The target is the cyclophilin TM1367-like domain-containing protein.

Target sequence: MRICITFNNNITVPAELNDSETARKIQDALPLAGRVNTWGHEIYFSIPVKAGLEKGATEVMEIGDIAYWPPGHALCLFFGPTPASVDDKPRAASPVNKIGRFEADSHILKQVPDGARVEIKEA

Starting minibinder: MSIRLSRRRVKEIFLRALKMLAELLQEMEEEGDGDDEEAREFILEVIKKMRKEFQEFEEKYEQ

This is the structural model for those sequences.
């Protein structure tokens, strides 16, 4: 499913949800809204979706990954190293479910401040 | 063998502690007890604060 992620009504990031169980729950909950938390080169925010860890959940991410972090009920975007990283790859704080990919240059997401408004809509 | 607190050791300890708290939140979720919502919210706020404090620690050592 194609989606649009918009920050502060002025930065729009196109993305695609995959067909995982968690991604389907997120799809059914659209539209979503929240407030950004930043953690290195990770953006995350709470959503009204409850899901447990799926088979294949991992901490090792790639730039462009969208994931779901169960402890915070959070949707996460990874665009570079985080405080948990051991190399130049993104790393989540604990295992996450990969739920899709976003299409943006990393420097665009680096402009998004902590506390920004975020909205997710079907494209 | 002496115990030394290096940046790597602090990071390892912190990430381990964070994962333990994350597991606790998942156990509370699996029980489905709405009466524990205040406790769950407290633990989540602790985790968020720990993530922020660790980010600030890491930034200090990037200079």

All structures and binding effects described here are computed predictions, not measurements.

## Trial 1: p.Glu58Asp

The starting design is the first template, the best design so far, on which mutations are made. Its Glu58, in helix 2, only grazes target Pro83. The prediction for p.Glu58Asp versus the template is a tie. The shorter aspartate rests against Pro83 without evident benefit, and Glu58 stays.

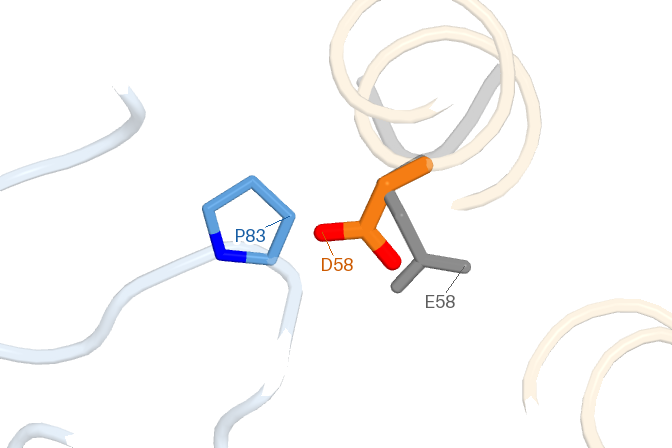
Binder p.Glu58Asp beside target Pro83, with the old side chain gray, the new one orange and the target blue. Dashes in these pictures mark polar contacts in a single prediction; a bond that most other predictions lack is treated as absent in the text.

## Trial 2: p.Gln26Glu

Binder Gln26, in helix 1, brushes target Leu53 and Pro70. Carrying p.Gln26Glu, the binder is predicted to bind about as before. Glutamate settles against both residues, but neither offers its charge a partner. The template is unchanged.

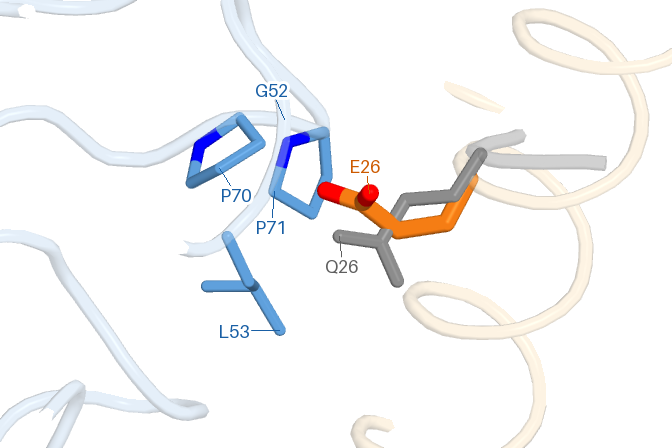
Binder p.Gln26Glu near target Leu53, Pro70 and Pro71.

## Trial 3: p.Arg40Ala

Binder Arg40, in helix 2, lightly touches target Pro71 and His73. All told, the p.Arg40Ala variant is expected to bind much the same. Alanine makes no lasting contact, suggesting that arginine contributes little at this stage. Arg40 stays.

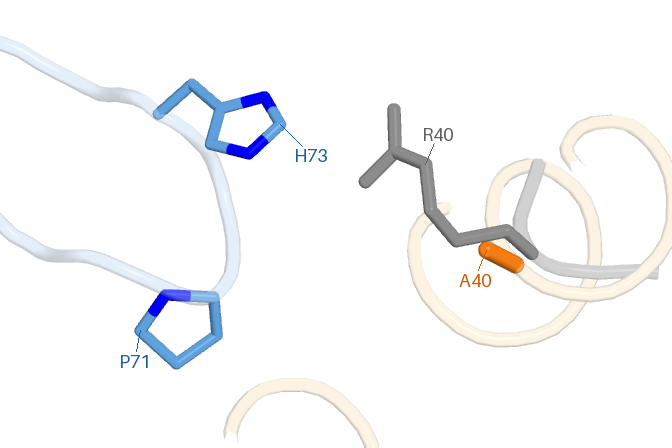
Binder p.Arg40Ala near target Pro71 and His73.

## Trial 4: p.Lys11Arg

Binder Lys11, in helix 1, hydrogen-bonds to the backbone of target Pro83 and Ser85 and lies against Ala84. Owing to p.Lys11Arg, the modelled complex strengthens, and this variant becomes the template.

Arginine bonds to the backbone of all three loop residues, probably because its broad guanidinium group can serve several carbonyls at once. Elsewhere, binder Lys48, Lys52 and Phe54 gain contacts with target Tyr44, Thr38 and Trp39, respectively.

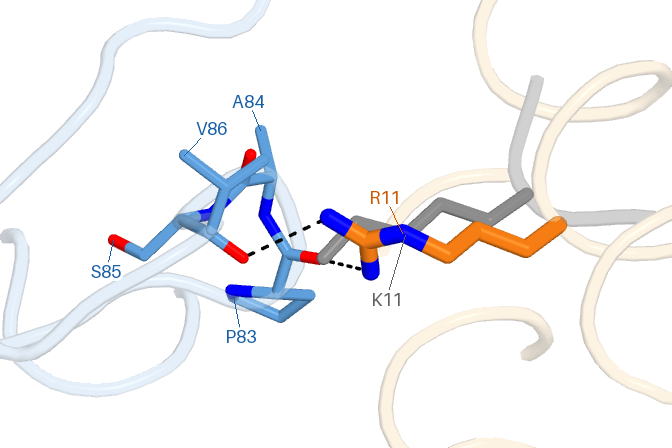
Binder p.Lys11Arg beside target Pro83, Ala84 and Ser85.

## Trial 5: p.Leu15Ile, p.Gln26Val and p.Lys52Leu

In binder helix 1, Leu15 touches target Ala84 and Gln26 touches target Pro71. In helix 2, Lys52 hydrogen-bonds to target Thr38 and forms a salt bridge with Asp114. Against the template, this combination likely loses on predicted binding, and it is dropped.

Ile15 and Val26 keep their partners, whereas Leu52 has none. Losing the lysine's polar bonds is a plausible cause, although no mutation is isolated here.

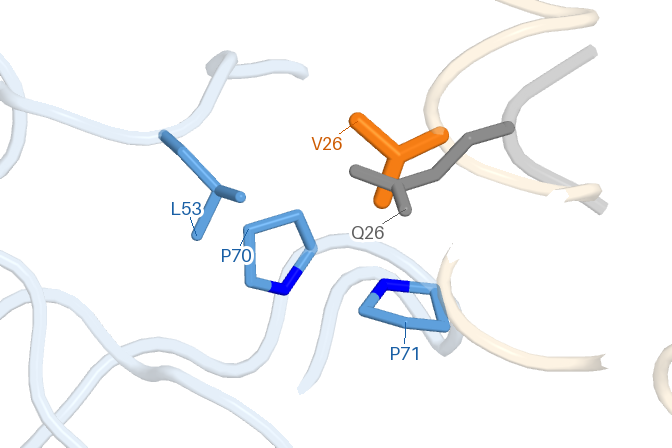
Binder p.Gln26Val near target Leu53, Pro70 and Pro71.

## Trial 6: p.Arg11Tyr, p.Lys19Arg and p.Gln55Ala

Binder Arg11 holds the target's Pro83–Ser85 backbone, and Lys19, also in helix 1, pairs with target Glu59. Gln55, in helix 2, touches target Trp39 and Pro83 and bonds to the Gly40 backbone. Assessed against the target, the variant shows a large loss in predicted affinity and is discarded.

No reliable bound structure emerges. Tyrosine and alanine cannot reproduce the original hydrogen bonding, which may matter, but the three effects cannot be separated.

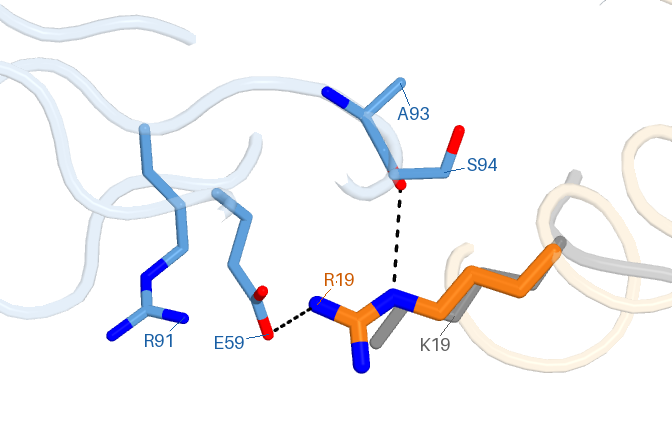
Binder p.Lys19Arg with target Glu59, Arg91, Ala93 and Ser94.

## Trial 7: p.Lys19Leu

Binder Lys19, the salt-bridge partner of target Glu59, now changes alone. Between p.Lys19Leu and the template, the predicted advantage goes to the template. Leucine merely skims target Ser94 and Pro95, apparently a poor exchange for a charge pair. Lys19 stays.

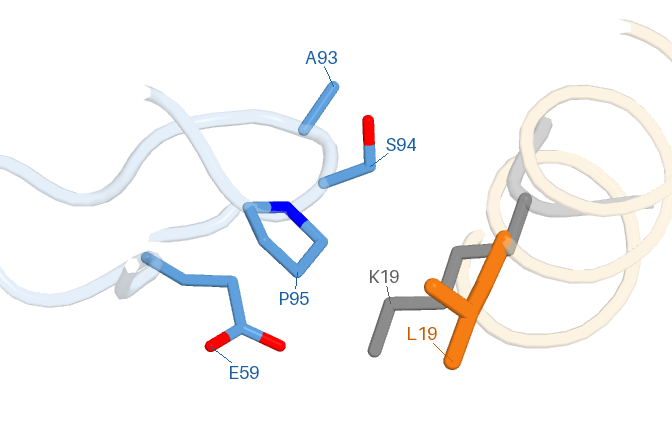
Binder p.Lys19Leu with target Glu59, Ser94 and Pro95.

## Trial 8: p.Leu44Asp

Binder Leu44, in helix 2, sits against target Trp69 and Gly72. With p.Leu44Asp, the binder is predicted to bind less readily, so leucine stays. Aspartate hardly reaches target Pro71 and Gly72. The lost nonpolar packing seems to outweigh a new salt bridge between binder Asp35 and target Lys50.

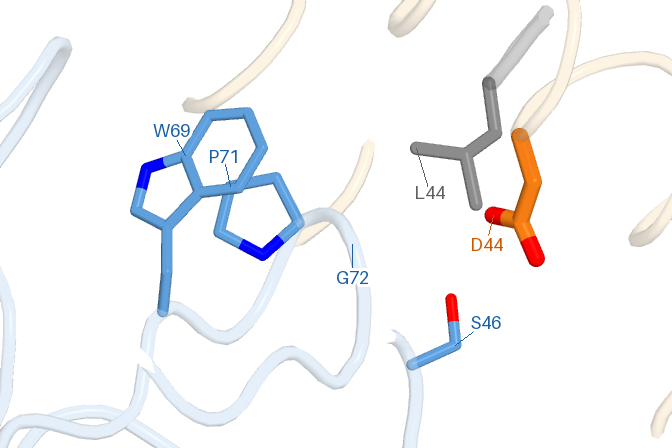
Binder p.Leu44Asp near target Trp69, Pro71 and Gly72.

## Trial 9: p.Lys19His, p.Arg40Thr and p.Lys52Phe

Binder Lys19 and Lys52 pair with target Glu59 and Asp114, while binder Arg40, in this template, hydrogen-bonds to target His73 and the Pro71 backbone. Altogether, the variant is predicted to bind far more weakly and is set aside.

Its position on the target is uncertain. Removing three positive side chains probably costs both salt bridges, in keeping with trials 5 and 7.

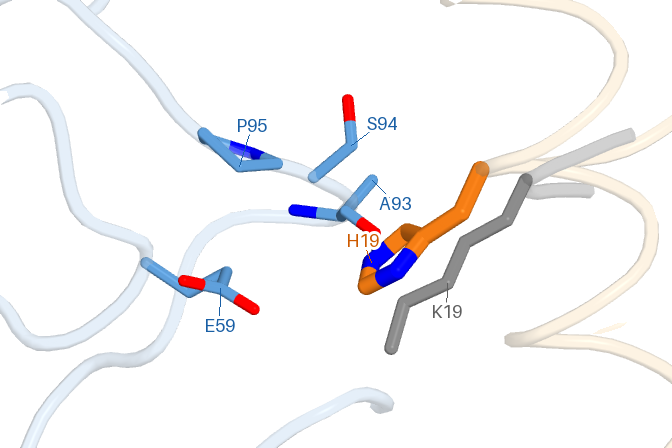
Binder p.Lys19His with target Glu59, Ala93, Ser94 and Pro95.

## Trial 10: p.Ile47Asp

Binder Ile47, in helix 2, leans on target Trp69. Through p.Ile47Asp, the modelled complex strengthens greatly, and the variant becomes the template.

Aspartate itself only grazes Trp69, so its own contacts do not explain the gain. Binder Leu18 now meets target Trp39 and Ala93, and binder Lys19 bonds to the Ala93 backbone, while helix 2 gives up some packing. The smaller residue may let the helices settle differently.

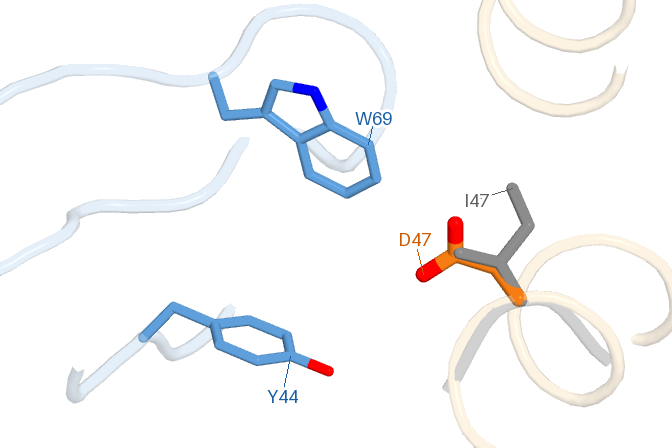
Binder p.Ile47Asp near target Tyr44 and Trp69.

## Trial 11: p.Phe54Thr

Binder Phe54, in helix 2, nestles against target Trp39, Pro83 and Ala84. Compared with the template, p.Phe54Thr is expected to lose on binding. Threonine scarcely reaches Trp39 and Pro83 and is probably too small to cover this nonpolar patch. Phe54 stays.

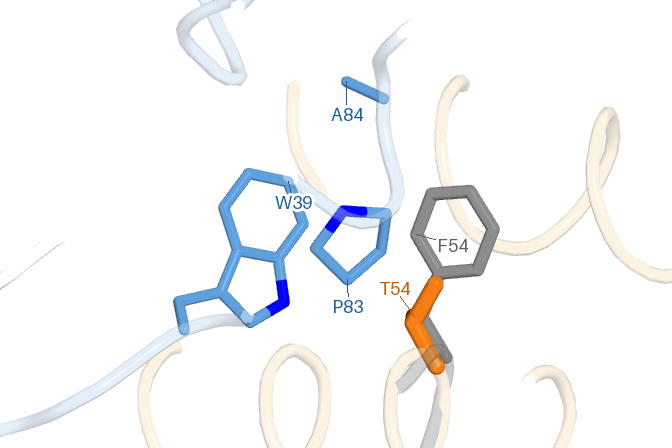
Binder p.Phe54Thr among target Trp39, Pro83 and Ala84.

## Trial 12: p.Gln26Ala, p.Arg40Leu and p.Arg51Glu

Binder Gln26 touches target Pro70 and Pro71, and binder Arg40 bonds to Pro71 and His73. Arg51, in helix 2, lies against target Trp39, Tyr44 and Trp69, with a backbone hydrogen bond to Trp39 and a salt bridge to Glu42. For this variant, the computed result is a large loss in affinity, and the template stands.

No dependable binding arrangement is found. Repulsion between binder Glu51 and target Glu42 is a reasonable suspect, though the other mutations may contribute.

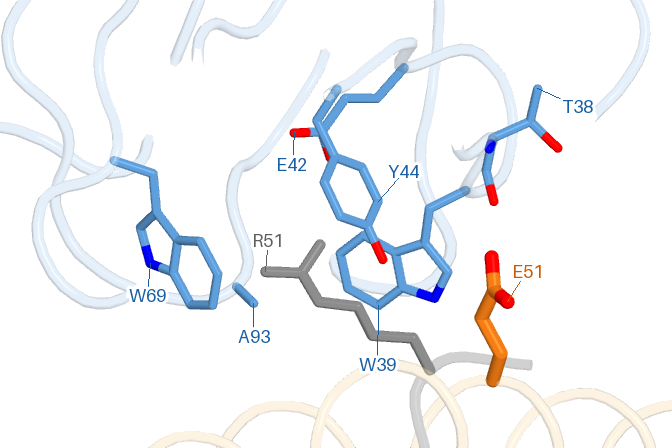
Binder p.Arg51Glu, with the variant overlaid on the template's pose, near target Trp39, Glu42, Tyr44 and Trp69.

## Trial 13: p.Arg51Tyr

Binder Arg51, set among the target's aromatic rings and paired with its Glu42, now changes alone. For p.Arg51Tyr versus the template, predicted binding favors the template by a wide margin.

This variant also cannot be placed with confidence. Arginine, which stays, offers a flat, positive group suited to both rings and a carboxylate. Neither tyrosine nor glutamate supplies that combination, which may explain both results.

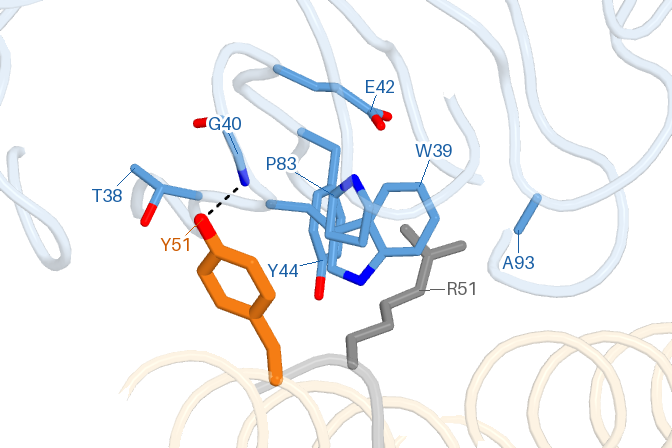
Binder p.Arg51Tyr with target Trp39, Glu42 and Tyr44.

## Trial 14: p.Leu25Met, p.Gln26Met and p.Glu29Asp

Along binder helix 1, Leu25 touches target Pro71, Gln26 touches target Pro70 and Pro71, and Glu29 hydrogen-bonds to target His73. Bearing all three mutations, the binder is predicted to bind more readily and becomes the template.

Both methionines keep Pro71, with Met25 also reaching target Trp69 and Met26 reaching target Leu53. Asp29 retains His73 and adds packing and a backbone hydrogen bond with target Lys50. Flexible nonpolar side chains may fit this surface better, but the credit belongs to the set.

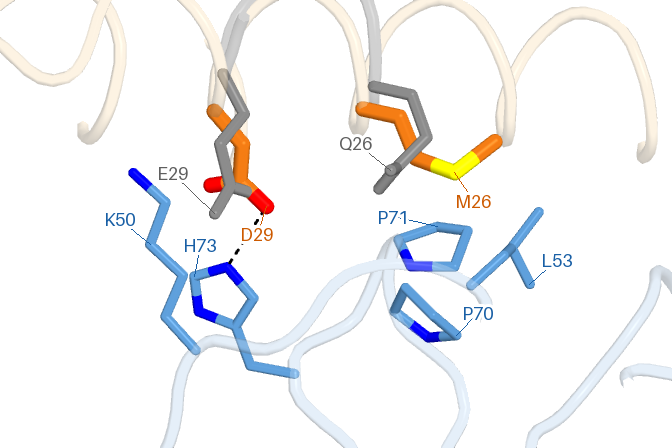
Binder p.Glu29Asp and p.Gln26Met near target Lys50, Leu53, Pro71 and His73.

## Trial 15: p.Arg8Glu, p.Arg40His and p.Glu58Leu

Binder Arg8, in helix 1, has no stable target contact. Binder Arg40 bonds to target Pro71 and His73, and binder Glu58 brushes target Pro83. Overall, the variant's predicted binding is little different, and it is not adopted.

Glu8 remains unengaged, His40 keeps the Pro71 backbone bond and Leu58 rests on Pro83. Binder Arg11 and Lys19 lose bonds to the target backbone, so gains and losses may cancel.

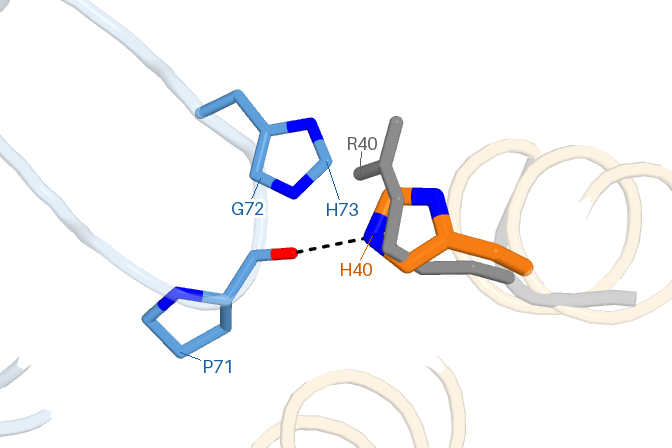
Binder p.Arg40His beside target Pro71, Gly72 and His73.

## Trial 16: p.Arg8Glu

Binder Arg8, which lacks a target partner, now changes alone. With p.Arg8Glu, the modelled complex holds about as before. Glutamate finds no partner either, presumably why the charge reversal is tolerated. Arg8 stays.

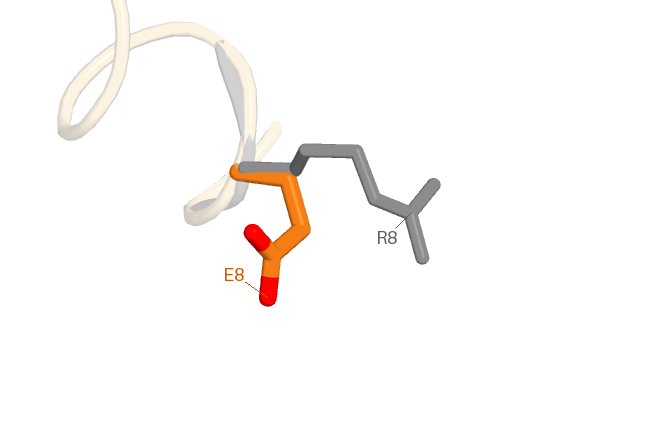
Binder p.Arg8Glu, with no target residue near enough to draw.

## Trial 17: p.Glu62Gly

Binder Glu62, at the end of helix 2, makes no persistent target contact. Against the template, p.Glu62Gly likely ties on predicted binding and is not kept. Glycine also stays clear of the target, and its flexibility probably costs little so near the terminus.

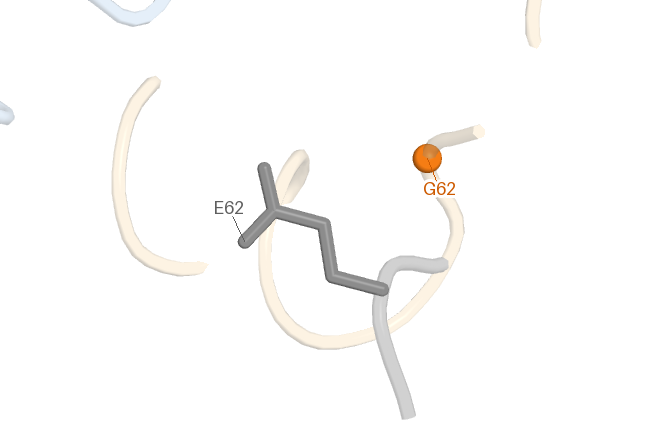
Binder p.Glu62Gly, with the old binder overlaid on the new pose and no target residue near enough to draw.

## The resulting design

The best design comes from trial 14 and carries p.Lys11Arg, p.Leu25Met, p.Gln26Met, p.Glu29Asp and p.Ile47Asp. It is predicted to bind far better than the starting design, with a confidently modelled interface.

Final sequence: MSIRLSRRRVREIFLRALKMLAELMMEMDEEGDGDDEEAREFILEVDKKMRKEFQEFEEKYEQ

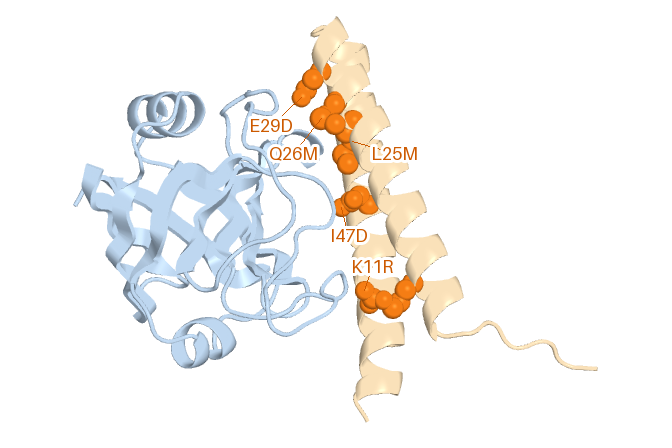
The final complex, with the target pale blue, the binder pale orange and side chains that differ from the start as orange spheres.

## What this target wants

The predictions favor positive binder side chains with specific partners: Arg51 against target Glu42 and the neighboring aromatic rings, Lys19 against target Glu59, and Arg11 along the target's Pro83–Ser85 backbone. Binder Lys52 appears useful against target Asp114, although it changes only alongside other mutations.

They also favor substantial nonpolar side chains, with binder Phe54 on target Trp39 and Pro83, and binder Leu44 on target Trp69. Binder Met25, Met26 and Asp29 help as a group around target Pro71 and His73. Aspartate is strongly preferred to isoleucine at binder position 47, for reasons that remain unclear, while the changes tried at 8, 58 and 62 make little difference.

The changes to avoid, on these predictions, are replacing binder Arg51, removing the salt-bridging lysines, shrinking Phe54 and putting aspartate at position 44.